Q: The target is a lysozyme from Caudoviricetes, with this sequence: MIRWEITPDNTTLLTEIKEFEGTKEYQAAWKQKSFRNGRFWVYKDHLGYDTIGYGHLVKKGEDFSKGLTEAEAERLLATDLKTSVEAAFDIATKKNISDQFIIQLTLVEMVFQLGKEGVLGFSNTLSKMASKDYRGAADGMLNSKWARQTPERVSKMAERVRALA

The starting design is a 70-residue minibinder: SKLKIEIENLELELRRKRHQYEDVKKNGNPLGGDDDSPASSSASDAIVLAAFDEDFKKQEKELAELKAQL

Computed backbone of the complex, before any changes:
Amino acid sequence: MIRWEITPDNTTLLTEIKEFEGTKEYQAAWKQKSFRNGRFWVYKDHLGYDTIGYGHLVKKGEDFSKGLTEAEAERLLATDLKTSVEAAFDIATKKNISDQFIIQLTLVEMVFQLGKEGVLGFSNTLSKMASKDYRGAADGMLNSKWARQTPERVSKMAERVRALA
Amino acid sequence: SKLKIEIENLELELRRKRHQYEDVKKNGNPLGGDDDSPASSSASDAIVLAAFDEDFKKQEKELAELKAQL
């Protein structure tokens, strides 16, 4: 049984996701196009689905015709992160990965950015987290297309993981 | 109608996930895996696609259970 400490409203998690969304490295057209006049607006993601804020899929019964303030977008993000936290916990449980807070934070952020399915593609990295080979886990994160596309972000995350060694 | 909205939203989520699955099949994992050489990229894609299949089974079962309540 792993001791899970990270929650969807964790301040470090929210701050880092918001900063990541605002950096040039993660500045995907979908996020920058959605922010005008100090508010987030609905836009189509790359698959053609209505999206707002920090990647929220617009659902039946929601009305965003007036856009979202930054505070509203953040609250919506915390709600959406429940799914990311649950998926990260499931991965950690099934892979018998350590209860270190930095590892929990890393897994949640990876799930948010890559999806649960994408994180499972980091099978070597996950295996090394499970065996407490944090140096090897950090190397696995850096040896990836993800690291080449967002090098400052992945380097920061990988170095925190390496420091656990 | 609350149940109907829940069903419609699960269908929306599943439809979008199937589009993501097809995108990975065609173009590979957009962010790669942790061994991003050409040979290892193919193996990582297979793991990702298998994870999608597992999720589809779970979500389709949930959808069927919700529709049975309707």
């Amino acid at each position: 049984m792993i001791r899970w400490e990270i929650t969807p409203d964790n301040t470090t998690l929210l701050t880092e996701i918001k900063e990541f969304e605002g950096t040039k490295e993660y500045q995907a057209a979908w996020k920058q196009k959605s922010f005008r006049n100090g508010r987030f607006w609905v836009y189509k993601d790359h698959l053609g689905y209505d999206t707002i804020g920090y990647g929220h899929l617009v659902k039946k019964g929601e009305d965003f015709s007036k856009g979202l303030t930054e505070a509203e977008a953040e609250r919506l993000l915390a709600t959406d992160l429940k799914t990311s936290v649950e998926a990260a916990f499931d991965i950690a449980t099934k892979k018998n990965i350590s209860d270190q807070f930095i590892i929990q934070l890393t897994l949640v952020e990876m799930v948010f950015q890559l999806g649960k399915e994408g994180v499972l593609g980091f099978s070597n990295t996950l295996s090394k987290m499970a065996s407490k080979d944090y140096r090897g886990a950090a190397d696995g994160m850096l040896n990836s297309k993800w690291a080449r596309q967002t090098p400052e972000r992945v380097s920061k995350m990988a170095e925190r993981v390496r420091a656990l060694a | 109608s609350k149940l109907k909205i829940e069903i419609e939203n699960l269908e929306l989520e599943l439809r979008r996930k199937r589009h993501q699955y097809e995108d990975v099949k065609k173009n590979g994992n957009p962010l790669g895996g942790d061994d991003d050489s050409p040979a290892s990229s193919s193996a990582s894609d297979a793991i990702v696609l298998a994870a999608f299949d597992e999720d589809f089974k779970k979500q389709e079962k949930e959808l069927a259970e919700l529709k049975a309540q309707l």

Where do they meet?

A: The binder's first helix lies against target residues Asp45, Leu47, Tyr49, Leu57, Lys59 and Lys60. The loop that follows reaches the target's Leu114, Asn124, Trp146 and Arg148, and the second helix covers target Glu117. All structures and outcomes here come from computational prediction, with nothing measured in an experiment.

Q: How does a design with L12M, R15K, L31I and D36E fare?

A: Binder Leu12 rests on target Tyr49 and Leu57, and binder Arg15 grazes that tyrosine. In the loop, Leu31 sits against target Leu114 and Trp146, while Asp36 forms a salt bridge with target Arg148. The set is predicted to diminish binding. Ile31 keeps a backbone hydrogen bond to Trp146 but stops packing against it, and Glu36 loses the bridge. Either loss could contribute.

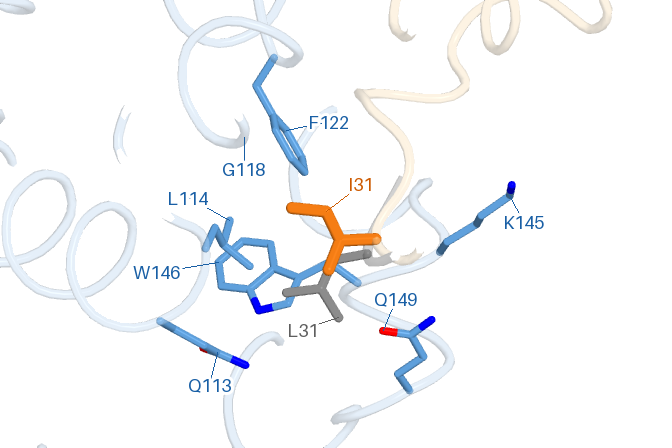
L31I near target Leu114, Gly118 and Trp146, with the old side chain gray, the new one orange and target residues blue. Here and below, any dashes link polar atoms that lie close in one sampled model; some don't hold up in repeat predictions, and the text doesn't count them.

Q: What about E13I alone?

A: Binder Glu13 pairs with target Lys59. Replacing it is expected to reduce affinity sharply, and no reliable bound arrangement emerges. Isoleucine cannot form a salt bridge, so that charge pair probably helps anchor the first helix.

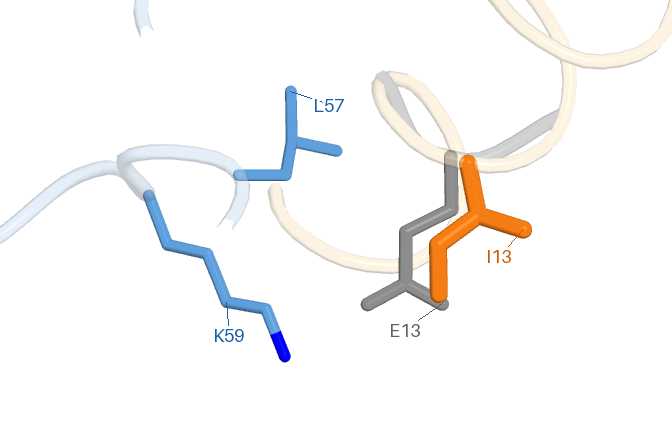
E13I, overlaid on the earlier pose, beside target Leu57 and Lys59.

Q: And D23E?

A: Asp23, in the binder's first helix, only brushes target His46. This substitution is predicted to boost binding, making it the running best. The longer glutamate also brushes target Leu47, and binder Asp35 gains a backbone hydrogen bond with target Asn143. Extra reach may help, though such light contacts explain little.

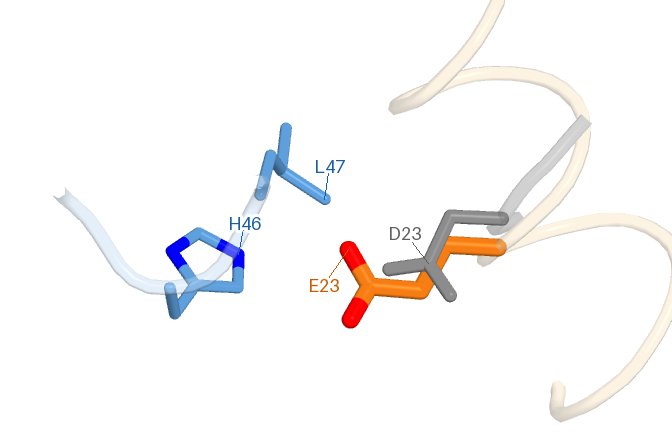
D23E beside target His46 and Leu47.

Q: With Glu23 kept, what do N9Y, G32F and G33I do?

A: Binder Asn9 lies against target Lys59 and Lys60, hydrogen bonding to the latter's backbone. The two loop glycines skim target Phe122 and nearby residues. Predicted binding diminishes greatly, and the binder cannot be placed with confidence. Bulky side chains may crowd the loop, or Asn9's bond may be missed.

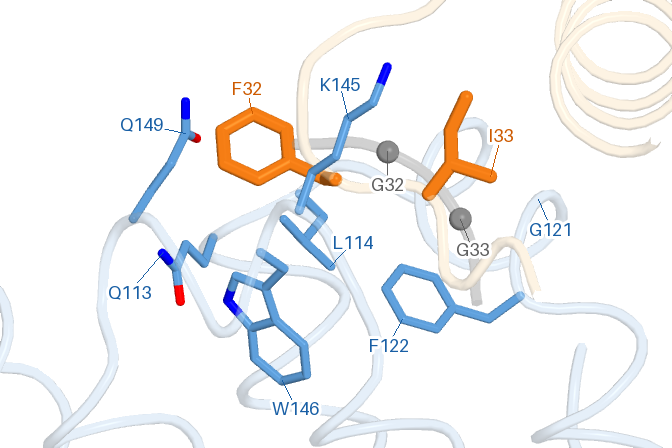
G32F and G33I near target Gly121, Phe122 and Lys145.

Q: What happens with R16F, P30K, G33D and D36A?

A: Binder Arg16 bridges to target Asp45 and lies across Leu47, Tyr49 and Leu57. In the loop, Pro30's backbone bonds to target Gln149, Gly33 makes only glancing contacts, and Asp36 pairs with target Arg148. The combination is expected to reduce affinity. Asp33 gains hydrogen bonds to target Thr125, but Phe16 retains only Tyr49, both salt bridges disappear, and binder Leu31 loses its backbone bond to target Trp146. The losses seem to outweigh the gain.

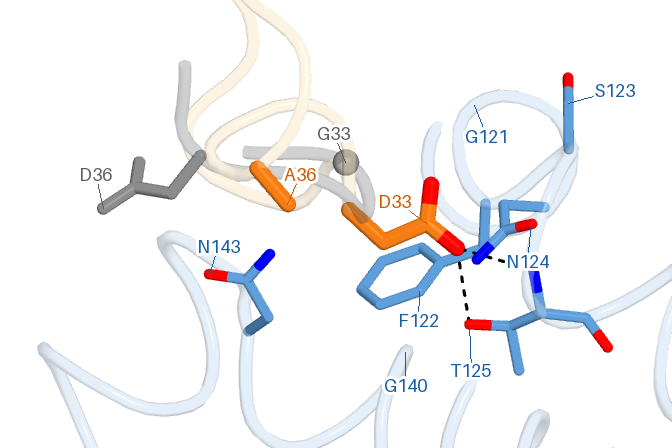
G33D and D36A near target Phe122, Asn124, Thr125 and Asn143.

Q: How about G33H by itself?

A: Binder Gly33 lightly touches target Gly121, Phe122, Asn143 and Ser144. Histidine leaves predicted binding about the same, so it is not kept. It adds just a faint contact with target Lys145, suggesting that a larger residue can fit here without contributing much.

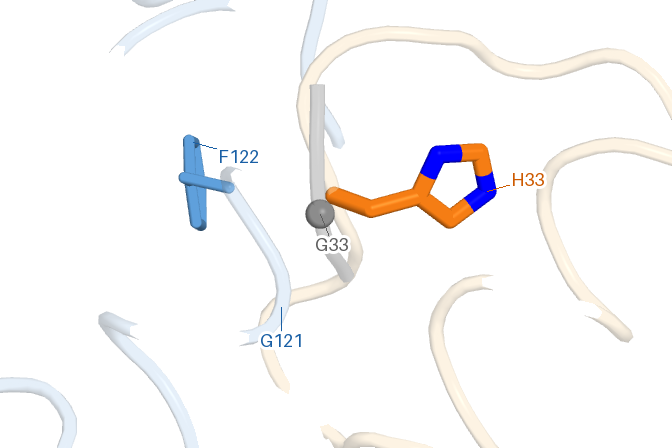
G33H beside target Gly121 and Phe122.

Q: What comes of I5S, E13R, L31M and A51G?

A: Binder Ile5, Glu13 and Ala51 meet target Lys60, Lys59 and Glu117 respectively, and binder Leu31 meets target Leu114 and Trp146. A large reduction in affinity is expected, with no dependable model of the complex. Placing a positive arginine by Lys59 is a plausible cause, although the other substitutions may share the blame.

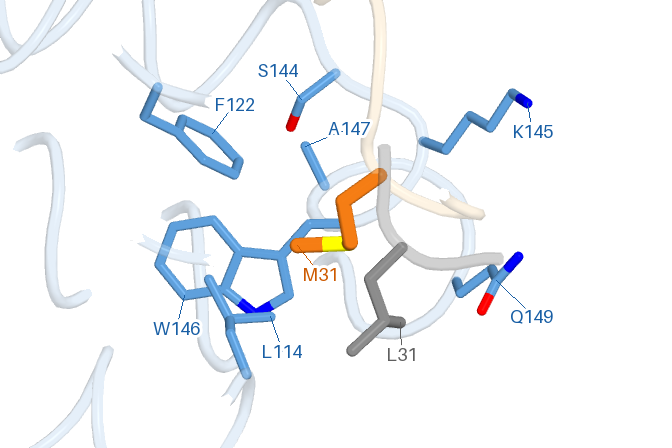
L31M, overlaid on the earlier pose, near target Leu114, Phe122 and Trp146.

Q: And K17M, L31Y and G33S?

A: Lys17, in the binder's first helix, forms a salt bridge with target Glu117, while Leu31 and Gly33 hold the loop contacts already described. These substitutions are expected to enhance affinity, and all three join the running best. Tyr31 preserves the contacts with target Leu114 and Trp146 and adds a hydrogen bond to the backbone of target Gln113. Met17 gives up its bridge, but binder Asp55 gains one with target Lys116. Tyrosine's ring and hydroxyl may suit this spot, though its effect is not isolated.

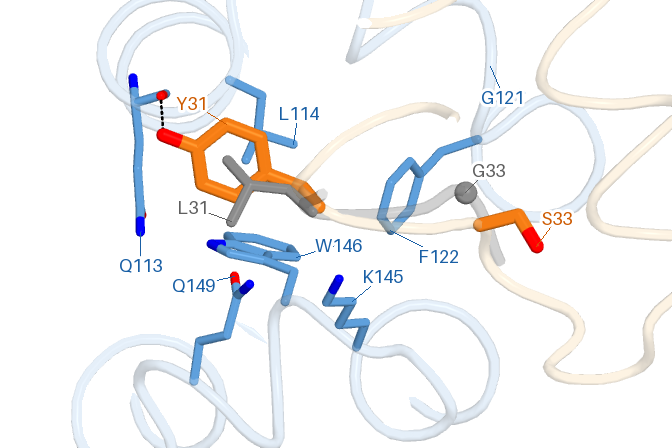
L31Y and G33S near target Gln113, Leu114, Phe122 and Trp146.

Q: From there, what do E8R, L12A, I47L and F52N do?

A: Binder Glu8 pairs with target Lys60, and Leu12 covers target Tyr49 and Leu57. On the second helix, Ile47 contacts target Leu120 and Phe52 contacts target Glu117. This design is predicted to diminish binding severely, leaving its placement uncertain. Reversing a charge and shrinking a hydrophobic side chain could both loosen the first helix.

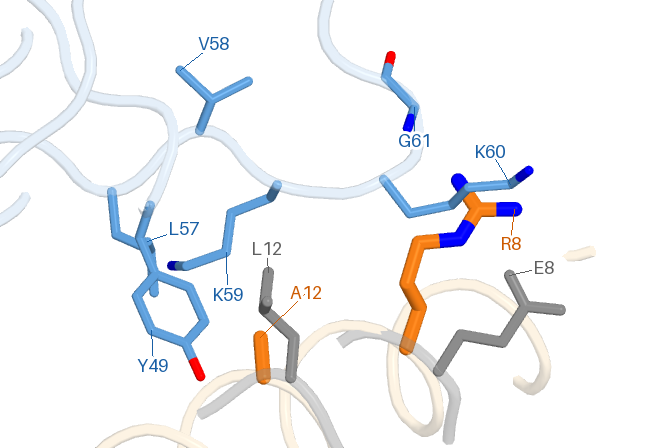
L12A and E8R, overlaid on the earlier pose, near target Tyr49, Leu57 and Lys60.

Q: What about I5V, L12K, R16N and A51R?

A: Binder Ile5 and Ala51 touch target Lys60 and Glu117 respectively. Leu12 and Arg16 share the target's Tyr49 and Leu57, with Arg16 also bridging to Asp45. Expected affinity is greatly reduced, and the new contacts cannot be read reliably. Lysine probably suits that hydrophobic patch poorly, and asparagine lacks arginine's reach and charge.

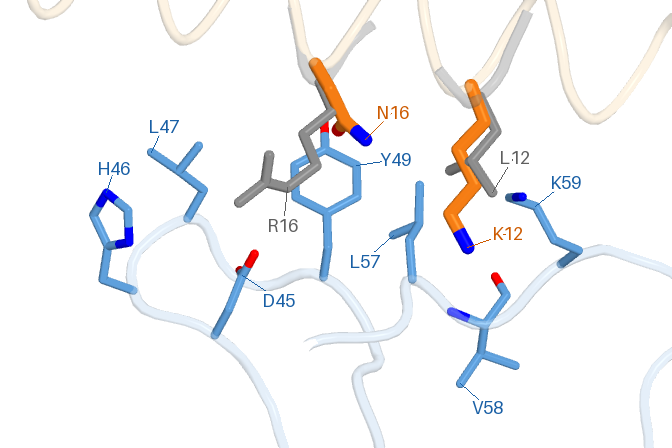
R16N and L12K, overlaid on the earlier pose, near target Asp45, Tyr49 and Leu57.

Q: How do N29Y, D36E, S44A and D55S fare?

A: In the binder's loop, Asn29 grazes target Gly118, and Asp36 now only brushes target Asn143 and Arg148. On the second helix, Ser44 bonds to the backbone of target Gly121, while Asp55 pairs with target Lys116 but sits near the like-charged Glu117. The design is predicted to boost binding and becomes the running best.

Tyr29 bonds to target Leu114's backbone and rests on Gly118. Glu36 lies along target Asn143 and Ser144, bonds to Lys145's backbone and bridges to Arg148. Ser55 hydrogen bonds to Glu117, probably relieving repulsion. Together these appear to outweigh the lost Lys116 bridge and the lost bonds to Gly121 and Gln113. D36E made no bridge in its earlier combination, so its value may depend on its neighbors.

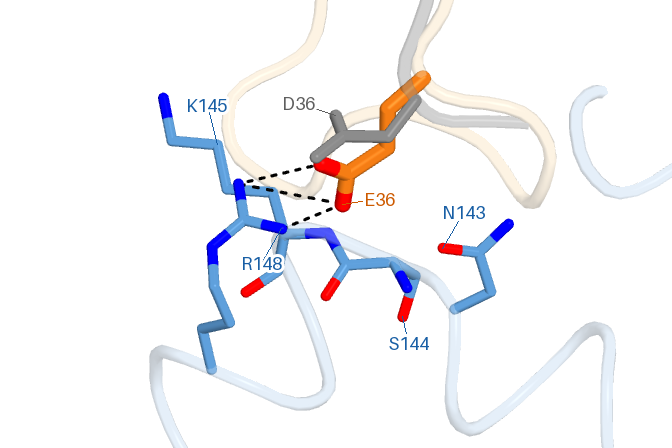
D36E beside target Asn143, Ser144, Lys145 and Arg148.

Q: What does K58A do to that design?

A: Lys58, on the binder's second helix, has no persistent target contact by now. Predicted affinity is essentially unchanged, and the running best stands. Alanine finds no partner either, which likely explains the indifference.

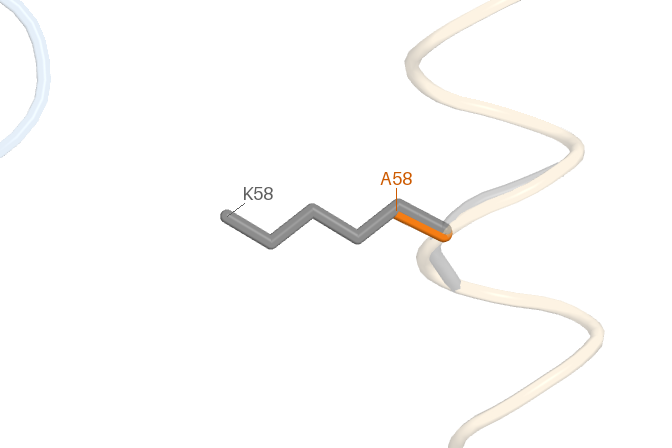
K58A, with no target residue near enough to draw.

Q: And S33A, V48I and F52Y?

A: Binder Ser33 skims the target around Asn143, while Val48 and Phe52 press against target Glu117. The trio is expected to reduce affinity substantially. Ala33 gains a backbone bond with Asn143 and Tyr52 stays on Glu117, but Ile48 hardly reaches it. The binder shifts, losing Ile5's packing and Glu8's bridge with target Lys60. A changed fit on one helix may be unsettling the other.

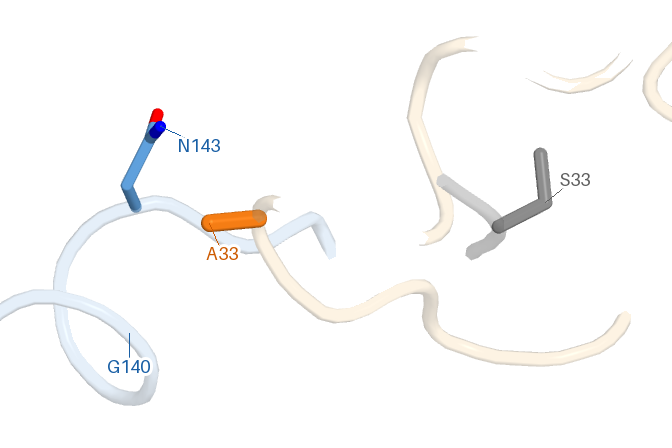
S33A near target Gly140 and Asn143, with the old binder overlaid on the new pose.

Q: What about K4E, K58A and E60D?

A: None of these helical binder residues holds a lasting contact with the target. Binding is predicted to stay about level, and the substitutions are not kept. The replacements also lack steady partners, so their charges probably matter little to the interface.

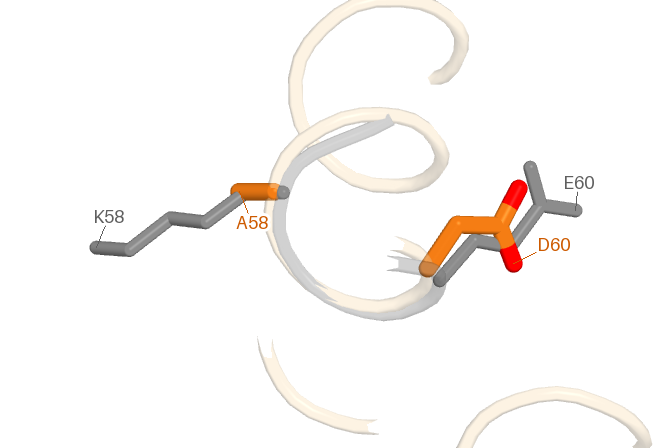
K58A and E60D, with no target residue within drawing range.

Q: What happens with E13K, R15V, E36D and F52Y?

A: Binder Glu13 pairs with target Lys59, Arg15 grazes target Tyr49, Glu36 spans target Asn143 to Lys145 plus Arg148, and Phe52 meets target Glu117. Diminished binding is predicted. Val15 and Tyr52 keep similar contacts, but Lys13 has no stable partner, the shorter Asp36 keeps only its bridge, and binder Glu8 loses its bridge to target Lys60. Weaker charge pairing and shorter reach are likely contributors.

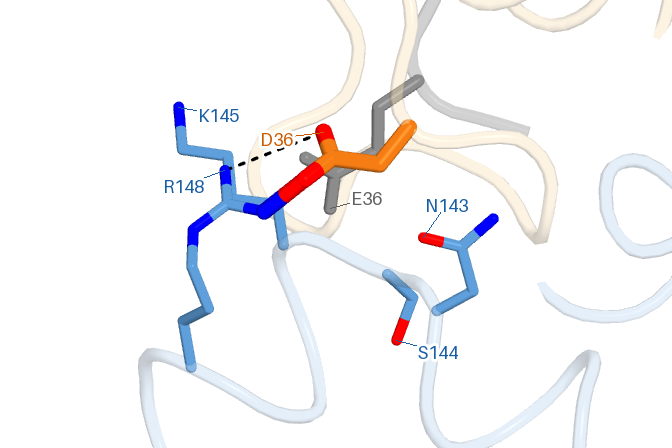
E36D beside target Asn143, Ser144, Lys145 and Arg148.

Q: How about I5Y, E13A, E36K and F52Y?

A: Binder Ile5 and Phe52 rest on target Lys60 and Glu117, and the two glutamates pair with target Lys59 and Arg148. The set is predicted to diminish binding greatly. The binder adopts a different pose, with Tyr5 near target Lys82, Ala13 on target Thr83, Tyr52 bonded to target Leu114's backbone and Lys36 unpartnered. Removing two acidic anchors may be what lets it move.

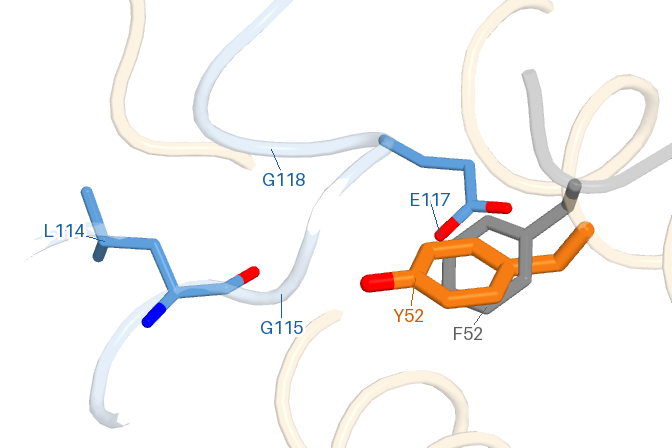
F52Y near target Leu114, Glu117 and Gly118.

Q: And E13A, R15E, D34N and E36H?

A: Binder Glu13, Arg15 and Glu36 sit as before. Loop residue Asp34 nestles against target Phe122 and Gly140 and hydrogen bonds to target Asn124 and Thr125. A steep reduction in affinity is expected. Glu15 settles against target Tyr49 and Asn34 moves to target Asn143 and Ser144, while Ala13 and His36 make no steady contact. Losing two salt bridges along with Asp34's network probably costs more than the new contacts return.

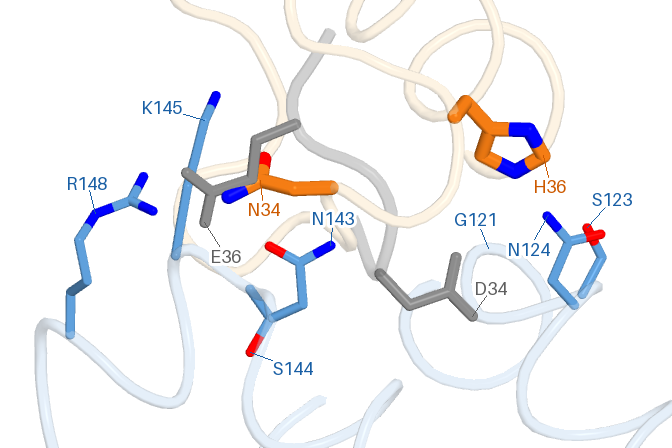
D34N and E36H near target Asn124, Asn143, Ser144 and Arg148.

Q: Which design comes out best overall?

A: The one carrying K17M, D23E, N29Y, L31Y, G33S, D36E, S44A and D55S. It is expected to enhance affinity greatly over the start, and its interface is modelled with confidence. Its sequence is: SKLKIEIENLELELRRMRHQYEEVKKNGYPYGSDDESPASSSAADAIVLAAFDESFKKQEKELAELKAQL

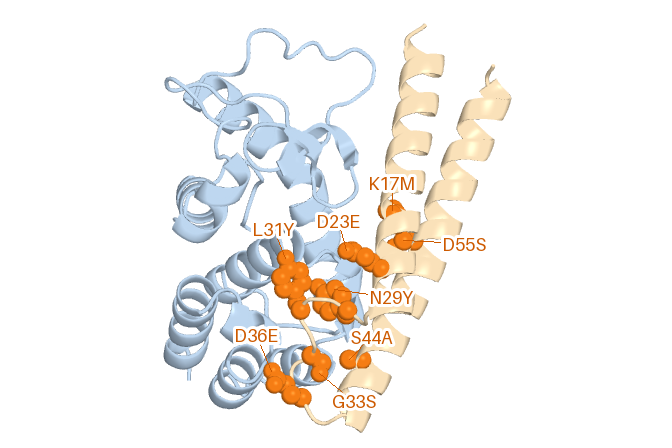
The whole final complex, with the target pale blue, the binder pale orange and side chains that differ from the start as orange spheres.

Q: So what does this target want from a binder?

A: On the first helix, the predictions favor acidic residues at 8 and 13 facing target Lys60 and Lys59, with Glu13 the clearest case because it is changed alone. They favor hydrophobic Leu12 on target Tyr49 and Leu57, long, positive Arg16 reaching target Asp45, and Glu23, which hydrogen bonds to target His46 in the best design.

In the loop, they favor tyrosines at 29 and 31 around target Leu114, Gly118 and Trp146, Asp34 bonding to target Asn124 and Thr125, and Glu36 reaching target Arg148. On the second helix, they favor nonpolar residues at 47, 48, 51 and 52 over target Leu120 and Glu117, with a neutral hydrogen bonding residue at 55.

They disfavor removing or reversing the acidic anchors, replacing Leu12 with a small or charged residue, losing Arg16, and putting bulky residues at both 32 and 33. Most of these preferences rest on grouped substitutions, so the contribution of each position remains an inference.